# Point mutations in a helical minibinder against a Myxococcia cyclic nucleotide-binding protein

The target was a cyclic nucleotide-binding protein from Myxococcia, possibly a single domain of it. The site was a largely helical surface, mixing hydrophobic and charged side chains, with adjoining strands and loops. All structures and effects on binding were computed rather than measured.

Target sequence: MITKRDAAIATFLRTVPVFQDLKGPSLDILFEFLEERKWDVGEIICNEGELGRTLYVIREGEVEVLRKSSSGTNQTIVKLGPGECFGEMTLVELQPRSATCVVRKKAVTYSLTNLDLWNLYKSDNFAYVIVLQNICRMLSRRLRKADSRIVEFIETMEEAPALAKKPAKAGKKK

Starting binder sequence: MIHLVIEHRRKLRQAEAVVQQIAQQLRDHVGDDSDEHERILRALQRRAGRLMRQVDDLWPRIMQ

Computed backbone of the complex, before any changes:
């Protein structure tokens, strides 16, 4: 018997970008692999430099993503809330965490490992392809943001001291 | 500084392309458990990981 909690989790997962377009049977398999965890304010979910194999999806709360600057000071990169995730590239390949993730508001996460995704693939080959396509969509959004930052950076440099006059990236050739 | 932003974008585009290649390899080889398929897949996965580490390393330098 499916509980009301299980149905709510499935509905929530459909809103998470990395899981978009997954069909009900694939979501059911995914739900079986998910681990739920509660976190208190100040807990560290992952440390910069650790080898990471886990994707986290935020159900509730807020997670701050920190990275050390060249001076050694932690700087906030982003704050993540419900429906957002971190660590999605670990679904492709294990890699060192690029940031420290610390809980800022009491949080609930759902998590999976890259092994869980391989097990999903064995059960539903096309579900894994859908997840990879979603990662590509997420990367494409980051590309568009990077393009916008290039424009903003150049506009800011036009108002700054003389060192700021560099050509815009426009795809022109010499 | 602008060269770091351009390099960040270039690496991100390369990472996206490699993840697409992984998806294509999987689509073309459904049910294939040969050593050659696995070797190709693992090489693509490692390349995607390396590219994304480079992307992630560039980001804090740009934001400084």
């Amino acid at each position: 018997m499916i509980t009301k909690r299980d149905a709510a989790i499935a509905t929530f997962l459909r809103t998470v970008p990395v899981f978009q377009d997954l069909k009900g049977p694939s979501l059911d398999i995914l739900f079986e692999f998910l681990e739920e965890r509660k976190w208190d304010v100040g807990e560290i979910i992952c440390n910069e430099g650790e080898l990471g194999r886990t994707l986290y999806v935020i159900r509730e709360g807020e997670v701050e993503v920190l990275r050390k600057s060249s001076s050694g000071t932690n700087q906030t990169i982003v704050k993540l809330g419900p429906g957002e995730c971190f660590g999605e590239m670990t679904l492709v390949e294990l890699q060192p965490r690029s940031a420290t993730c610390v809980v800022r508001k009491k949080a609930v996460t759902y998590s999976l490992t890259n092994l869980d995704l391989w097990n999903l693939y064995k059960s539903d080959n096309f579900a894994y392809v859908i997840v990879l396509q979603n990662i590509c969509r997420m990367l494409s959004r980051r590309l568009r943001k990077a393009d916008s930052r290039i424009v903003e950076f150049i506009e800011t440099m036009e108002e700054a001291p003389a060192l700021a006059k560099k050509p815009a990236k426009a795809g022109k050739k010499k | 500084m602008i060269h770091l932003v351009i390099e960040h974008r270039r690496k991100l585009r390369q990472a996206e392309a490699v993840v697409q290649q992984i998806a294509q390899q999987l689509r073309d080889h459904v049910g294939d458990d040969s050593d050659e398929h696995e070797r190709i897949l693992r090489a693509l996965q490692r390349r995607a990981g390396r590219l994304m580490r480079q992307v992630d390393d560039l980001w804090p330098r740009i934001m400084q």

The 64-residue binder had two helices. The first lay along the target from Tyr121 to Phe153, while the second reached target residues including Trp118, Met89, Ser98 and Arg67. Each candidate carried one mutation in the template, the best design available at that point.

## Aspartate 56 to leucine

Aspartate 56 to leucine was a predicted regression from the template. In the second helix, binder Asp56 had touched target Ser98 and made a backbone hydrogen bond to target Arg67. The mutant could not be placed reliably, so its contacts were unknown. A hydrophobic side chain may have suited these polar neighbours poorly. The starting design remained the template.

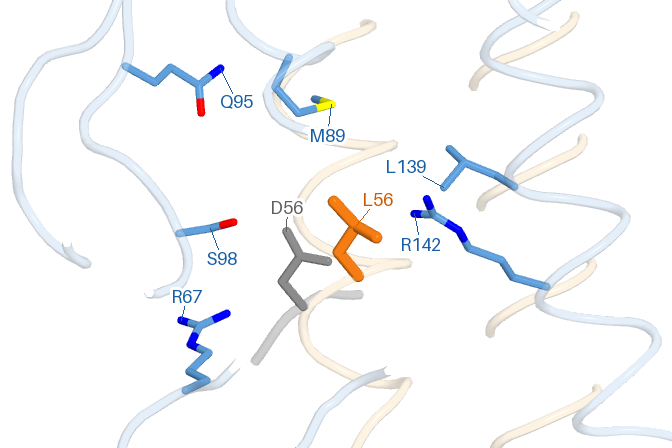
Aspartate 56 to leucine, with the old side chain in gray, the new one in orange, and target residues including Arg67, Ser98 and Arg142 in blue. Throughout, dashed lines are the polar contacts of just the one model drawn; the description keeps to bonds found in a majority of the models.

## Arginine 9 to glutamate

Once arginine 9 was changed to glutamate, the design became a weaker binder in the prediction. Binder Arg9, in the first helix, had formed a salt bridge with target Asp147 and rested against target Ile150. Glutamate touched target Leu143 and brought a like charge near Asp147, suggesting repulsion. The binder also shifted, losing contacts at its positions 12, 13 and 16. The mutation was discarded.

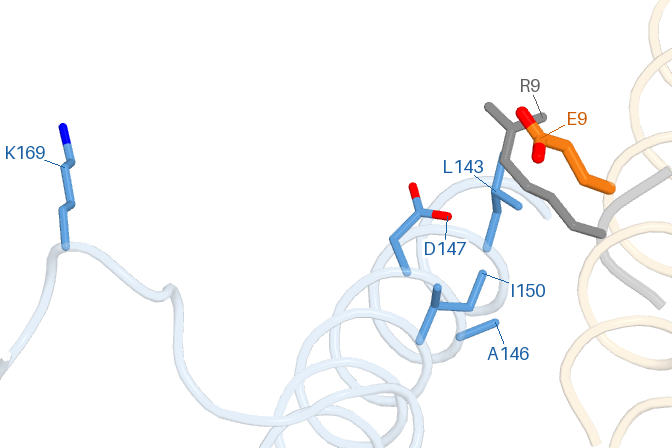
Arginine 9 to glutamate, with target Leu143, Asp147 and Ile150.

## Proline 60 to phenylalanine

Proline 60 to phenylalanine made predicted binding stronger. Both residues, late in the second helix, contacted target Arg67, but the binder settled into a different pose. Binder His8, Leu12 and Leu41 gained contacts with target Leu143, Ser140 and Tyr121, respectively, while some first-helix contacts were lost, including that of binder Arg9 with target Asp147. Removing proline may have regularised the helix, and the aromatic ring offered more surface to bury. This candidate became the template.

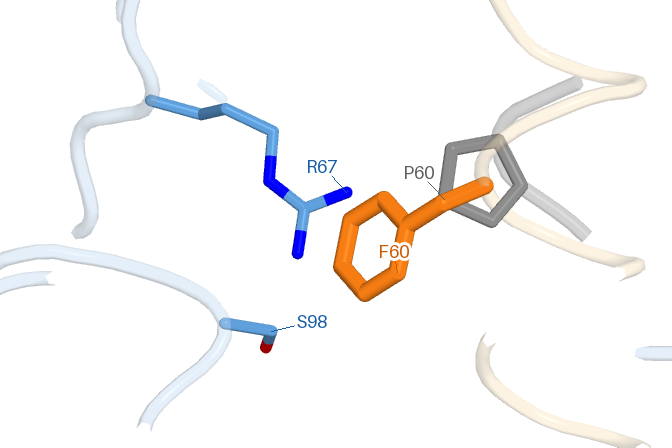
Proline 60 to phenylalanine, with target Arg67 and Ser98 and the old binder laid onto the new pose.

## Arginine 42 to glutamate

Arginine 42 to glutamate gave essentially no predicted change from the template. Binder Arg42, in the second helix, had leaned on target Trp118, whereas glutamate found no consistent partner, and binder Leu41 also lost Trp118. Elsewhere, binder Phe60 gained target Ala99, and binder Gln64 gained target Arg67 and a hydrogen bond to the backbone of target Lys68. These changes may have offset one another. Arginine was retained.

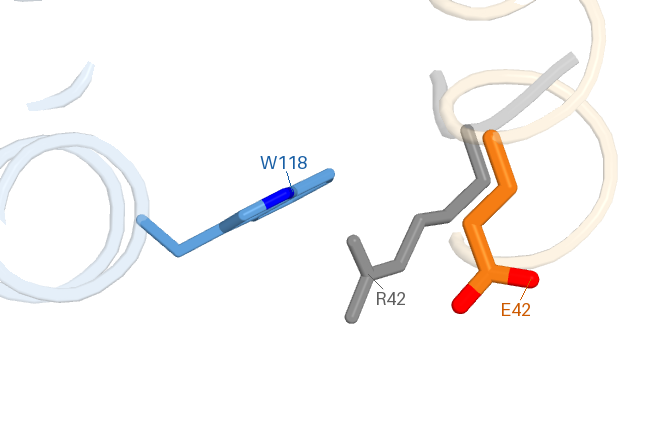
Arginine 42 to glutamate, with target Trp118.

## Leucine 41 to isoleucine

Once isoleucine replaced leucine 41, the design was predicted to bind far more tightly. Both side chains, in the second helix, lay against target Trp118 and Tyr121, so the contacts did not explain the gain. Isoleucine branches closer to the backbone and may have fitted these aromatic rings more closely. The mutation was carried forward alongside binder Phe60.

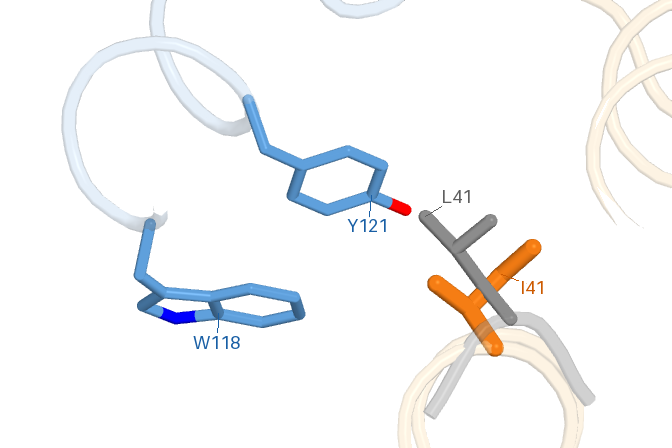
Leucine 41 to isoleucine, with target Trp118 and Tyr121.

## Isoleucine 41 to valine

Isoleucine 41 to valine made computed binding weaker. Where isoleucine had engaged target Trp118 and Tyr121, valine only grazed Trp118. Valine shares the branching of isoleucine but is a carbon shorter, so together with the leucine result this suggested that both reach and shape mattered. Isoleucine stayed in the template.

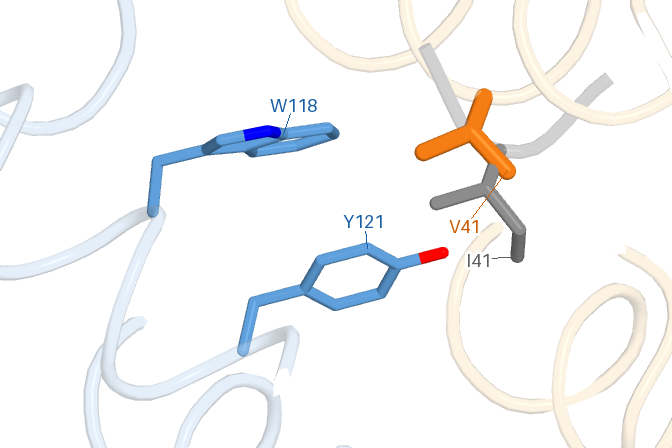
Isoleucine 41 to valine, with target Trp118 and Tyr121.

## Methionine 63 to tryptophan

Methionine 63 to tryptophan was modelled as a step back from the template. At the end of the second helix, binder Met63 had contacted target Lys145 and Arg149, and tryptophan kept only Arg149. Flexible methionine may have followed the long aliphatic stems of these residues better than a rigid ring could. The mutation was not kept.

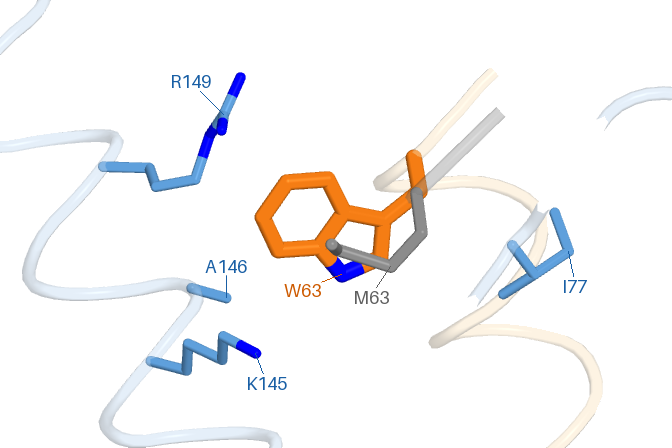
Methionine 63 to tryptophan, with target Ile77, Lys145, Ala146 and Arg149.

## Phenylalanine 60 to threonine

With phenylalanine 60 changed to threonine, the design was expected to bind far more weakly. In the current template, binder Phe60 sat among target Val65, Arg67, Ile77, Ser98 and Ala99. Threonine reached only Arg67, to which it hydrogen-bonded, and the binder moved, rearranging the contacts of its first helix. The new hydrogen bond apparently could not replace the broad packing of the ring. Phenylalanine was retained.

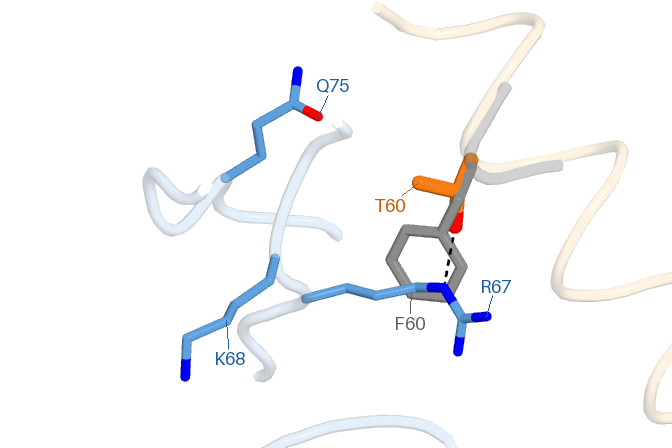
Phenylalanine 60 to threonine, with target Arg67, Lys68 and Gln75 and the old binder superposed on the new pose.

## Tryptophan 59 to valine

Tryptophan 59 to valine made predicted binding much weaker. Binder Trp59, in the second helix, had covered target Arg142, Lys145 and Ala146. Valine instead met target Ile150 in a shifted pose, and the first helix traded contacts at target Leu139 and Leu143 for others at Asp147, Ile150 and Ile154. The large indole probably helped hold the binder in register along the target helix. The template was unchanged.

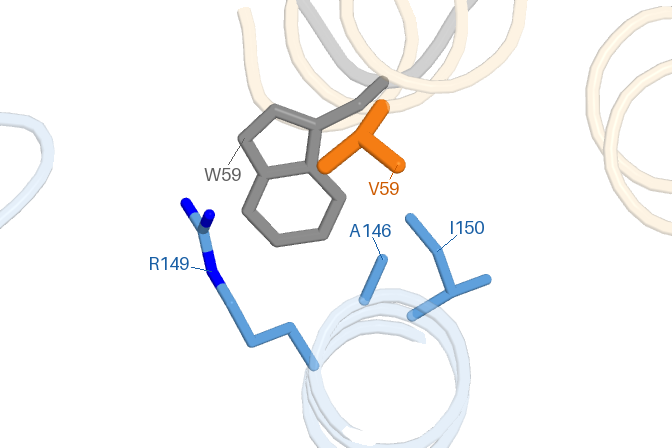
Tryptophan 59 to valine, with target Ala146, Arg149 and Ile150 and the old binder laid onto the new pose.

## Phenylalanine 60 to proline

Phenylalanine 60 to proline, which restored the starting residue, was a large predicted regression. Proline only brushed target Arg67 and left the rest of the ring's patch uncovered. The pose moved, and binder His8 and Leu12 lost contacts that had arrived with phenylalanine. The preference for phenylalanine thus held with binder Ile41 present, and the reversion was discarded.

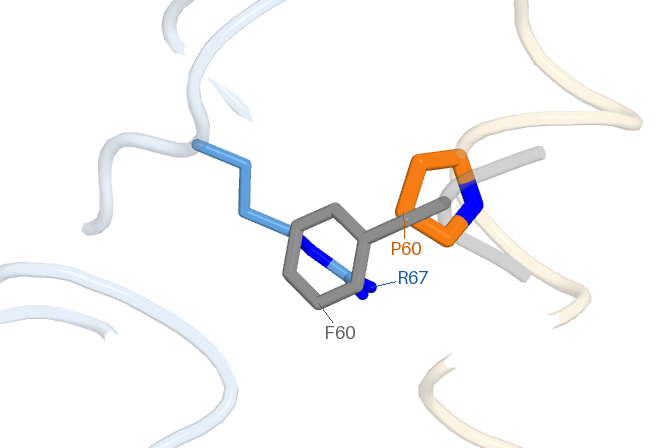
Phenylalanine 60 to proline, with target Arg67 and the old binder superposed on the new pose.

## Aspartate 56 to glutamate

Once aspartate 56 became glutamate, modelled binding was neither appreciably tighter nor weaker. In this pose, either acid touched target Met89, hydrogen-bonded to target Ser98 and formed a salt bridge with target Arg142. Glutamate added packing against Ser98, and binder Met52 gained target Met89, but the longer acid also approached the like charge of target Glu88, perhaps cancelling any benefit. Aspartate was kept.

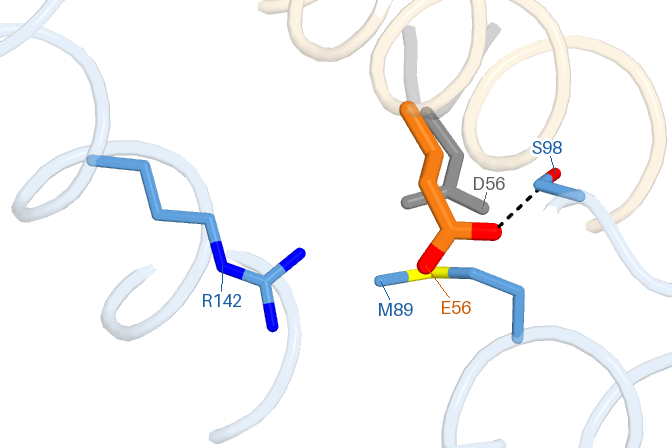
Aspartate 56 to glutamate, with target Met89, Ser98 and Arg142.

## Alanine 15 to methionine

Alanine 15 to methionine weakened predicted binding. Binder Ala15, in the first helix, had scarcely reached target Cys136, whereas methionine lay against both Cys136 and Leu139. Other contacts appeared too, but binder Met52 lost target Leu139 and binder Val19 lost target Gln133. The larger side chain may have crowded its neighbours, although the contacts gave no clear explanation. Alanine was retained.

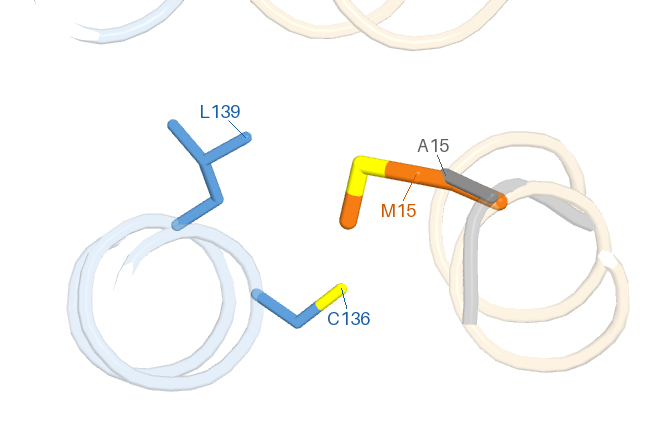
Alanine 15 to methionine, with target Cys136 and Leu139.

## Arginine 46 to glutamate

Arginine 46 to glutamate was a computed regression from the template. Binder Arg46, in the second helix, had rested against Glu93 in a target loop, and glutamate made only marginal contact there. Although the arginine had shown no salt bridge, a negative charge was plausibly less welcome beside this acidic residue. The mutation was dropped.

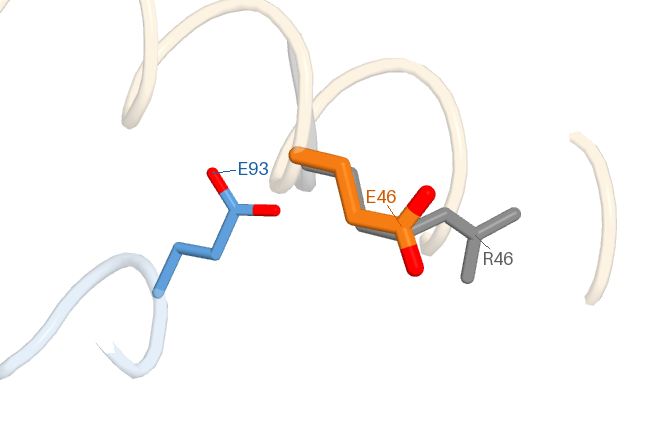
Arginine 46 to glutamate, with target Glu93.

## Isoleucine 62 to valine

Once isoleucine 62 was shortened to valine, the design was predicted to bind more weakly. Near the end of the second helix, valine still touched target Ala146 and Arg149, but the backbone hydrogen bond to Arg149 disappeared. Binder His8 and Val19 lost contacts while other residues gained some, so the cost may have been spread across the interface. Isoleucine remained.

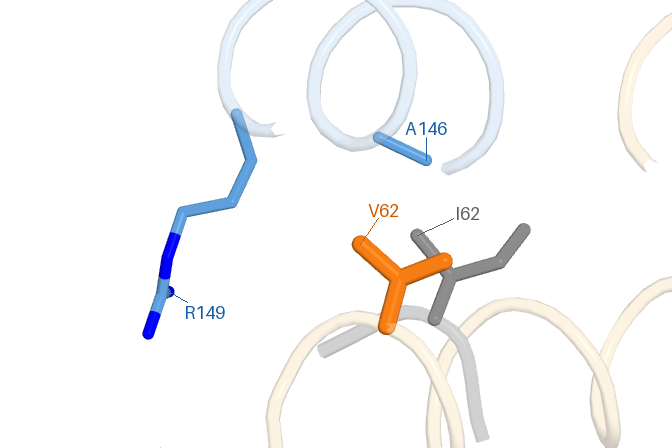
Isoleucine 62 to valine, with target Ala146 and Arg149.

## Phenylalanine 60 to aspartate

Phenylalanine 60 to aspartate made modelled binding far weaker. Aspartate formed a salt bridge with target Arg67 but gave up target Val65, Ile77, Ser98 and Ala99, and the binder shifted. As with threonine and proline, the result suggested that this position needed hydrophobic bulk, for which even a complementary charge was no substitute. The template was unchanged.

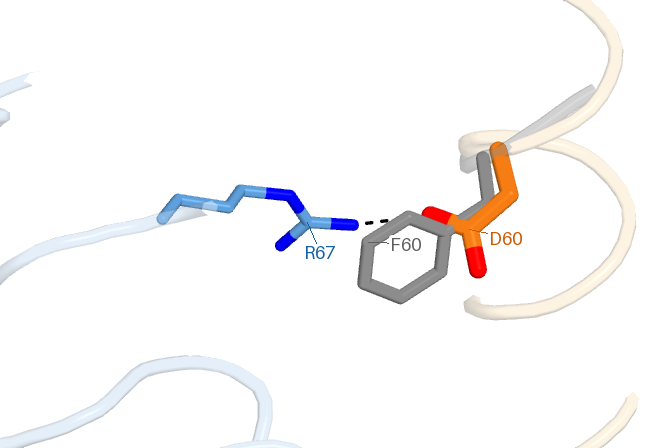
Phenylalanine 60 to aspartate, with target Arg67 and the old binder laid onto the new pose.

## Histidine 8 to tyrosine

Histidine 8 to tyrosine was a predicted improvement on the template. Binder His8, in the first helix, had contacted only target Leu143. Tyrosine kept that contact, extended onto target Leu139 and hydrogen-bonded to its backbone, although binder Val19 lost target Cys136. The larger ring probably covered the leucines better while still offering a polar group. This candidate became the template.

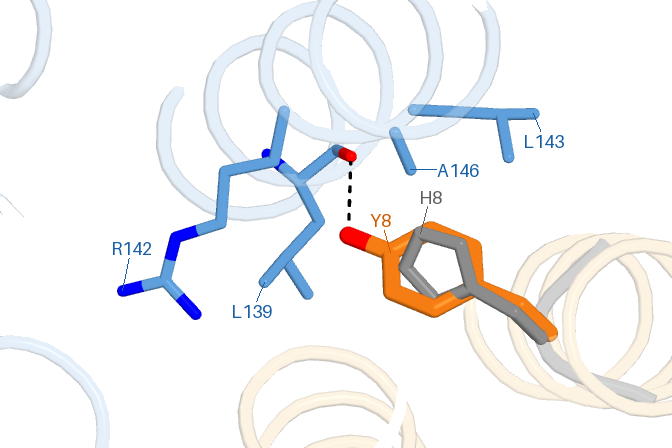
Histidine 8 to tyrosine, with target Leu139, Arg142, Leu143 and Ala146.

## Tyrosine 8 to arginine

Once arginine replaced tyrosine 8, the design became a far weaker binder in the model. Arginine preserved the contact with target Leu143 and the hydrogen bond to the backbone of target Leu139, but no longer packed against Leu139. Binder Trp59 gained a hydrogen bond to the backbone of target Arg142, and binder Ile62 lost target Ala146. Hydrogen bonding alone seemed insufficient at position 8, where a charge beside leucines may have been costly. Tyrosine was retained.

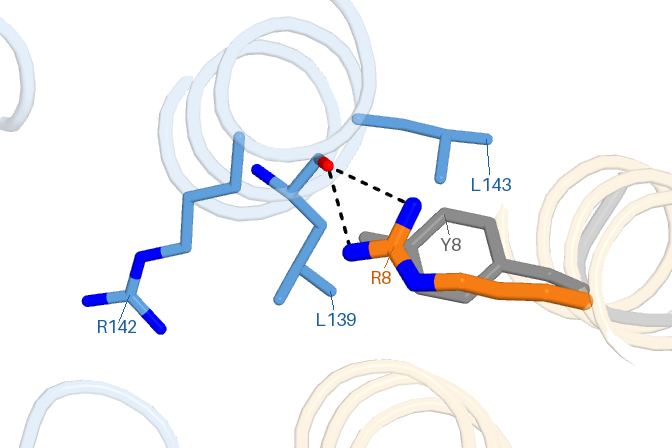
Tyrosine 8 to arginine, with target Leu139, Arg142 and Leu143.

## Arginine 50 to aspartate

Arginine 50 to aspartate left predicted binding about the same. Binder Arg50, in the second helix, had only skimmed target Glu93, and aspartate made no persistent contact. The position was probably too peripheral for its charge to matter. The mutation was not carried forward.

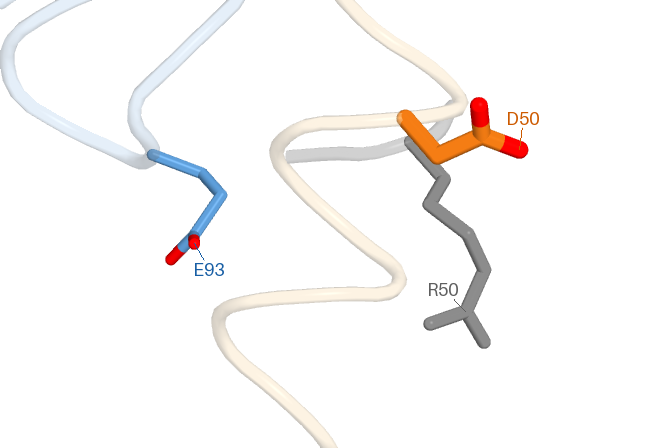
Arginine 50 to aspartate, with target Glu93.

## The final design and the preferences of the target

The best design combined proline 60 to phenylalanine, leucine 41 to isoleucine and histidine 8 to tyrosine. Its predicted binding was far better than that of the starting design, and its interface was modelled with confidence.

Final binder sequence: MIHLVIEYRRKLRQAEAVVQQIAQQLRDHVGDDSDEHERIIRALQRRAGRLMRQVDDLWFRIMQ

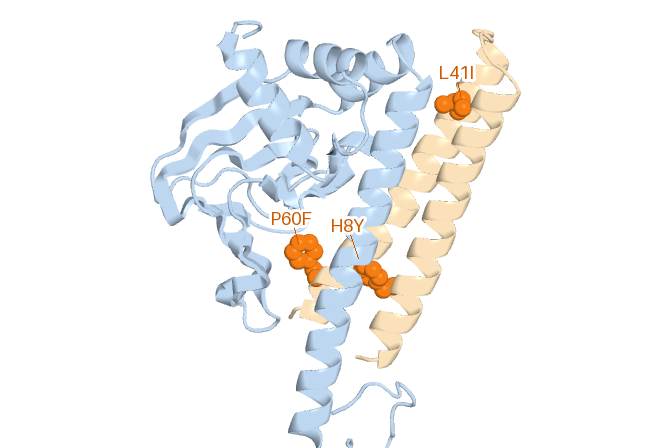
The whole final complex, with the target in pale blue, the binder in pale orange and the side chains that differ from the start as orange spheres.

The predictions favored well-fitted hydrophobic side chains at separate parts of the site. These were phenylalanine at binder position 60, against target Val65, Arg67, Ile77, Ser98 and Ala99; isoleucine at 41, beside target Tyr121; and tyrosine at 8, over target Leu139 and Leu143. They also favored keeping binder Trp59 against target Arg142, binder Ile62 and Met63 near target Ala146 and Arg149, and either acid at binder position 56 to meet target Ser98 and Arg142.

The predictions disfavored small or polar replacements for binder Phe60, valine at binder positions 41, 59 and 62, arginine at 8, and added bulk at 15 and 63. Acidic residues were tolerated at binder positions 42 and 50, but were best avoided at 9 and 46, where they approached target Asp147 and Glu93. Overall, a hydrogen bond or salt bridge did not make up for lost aromatic packing in these models.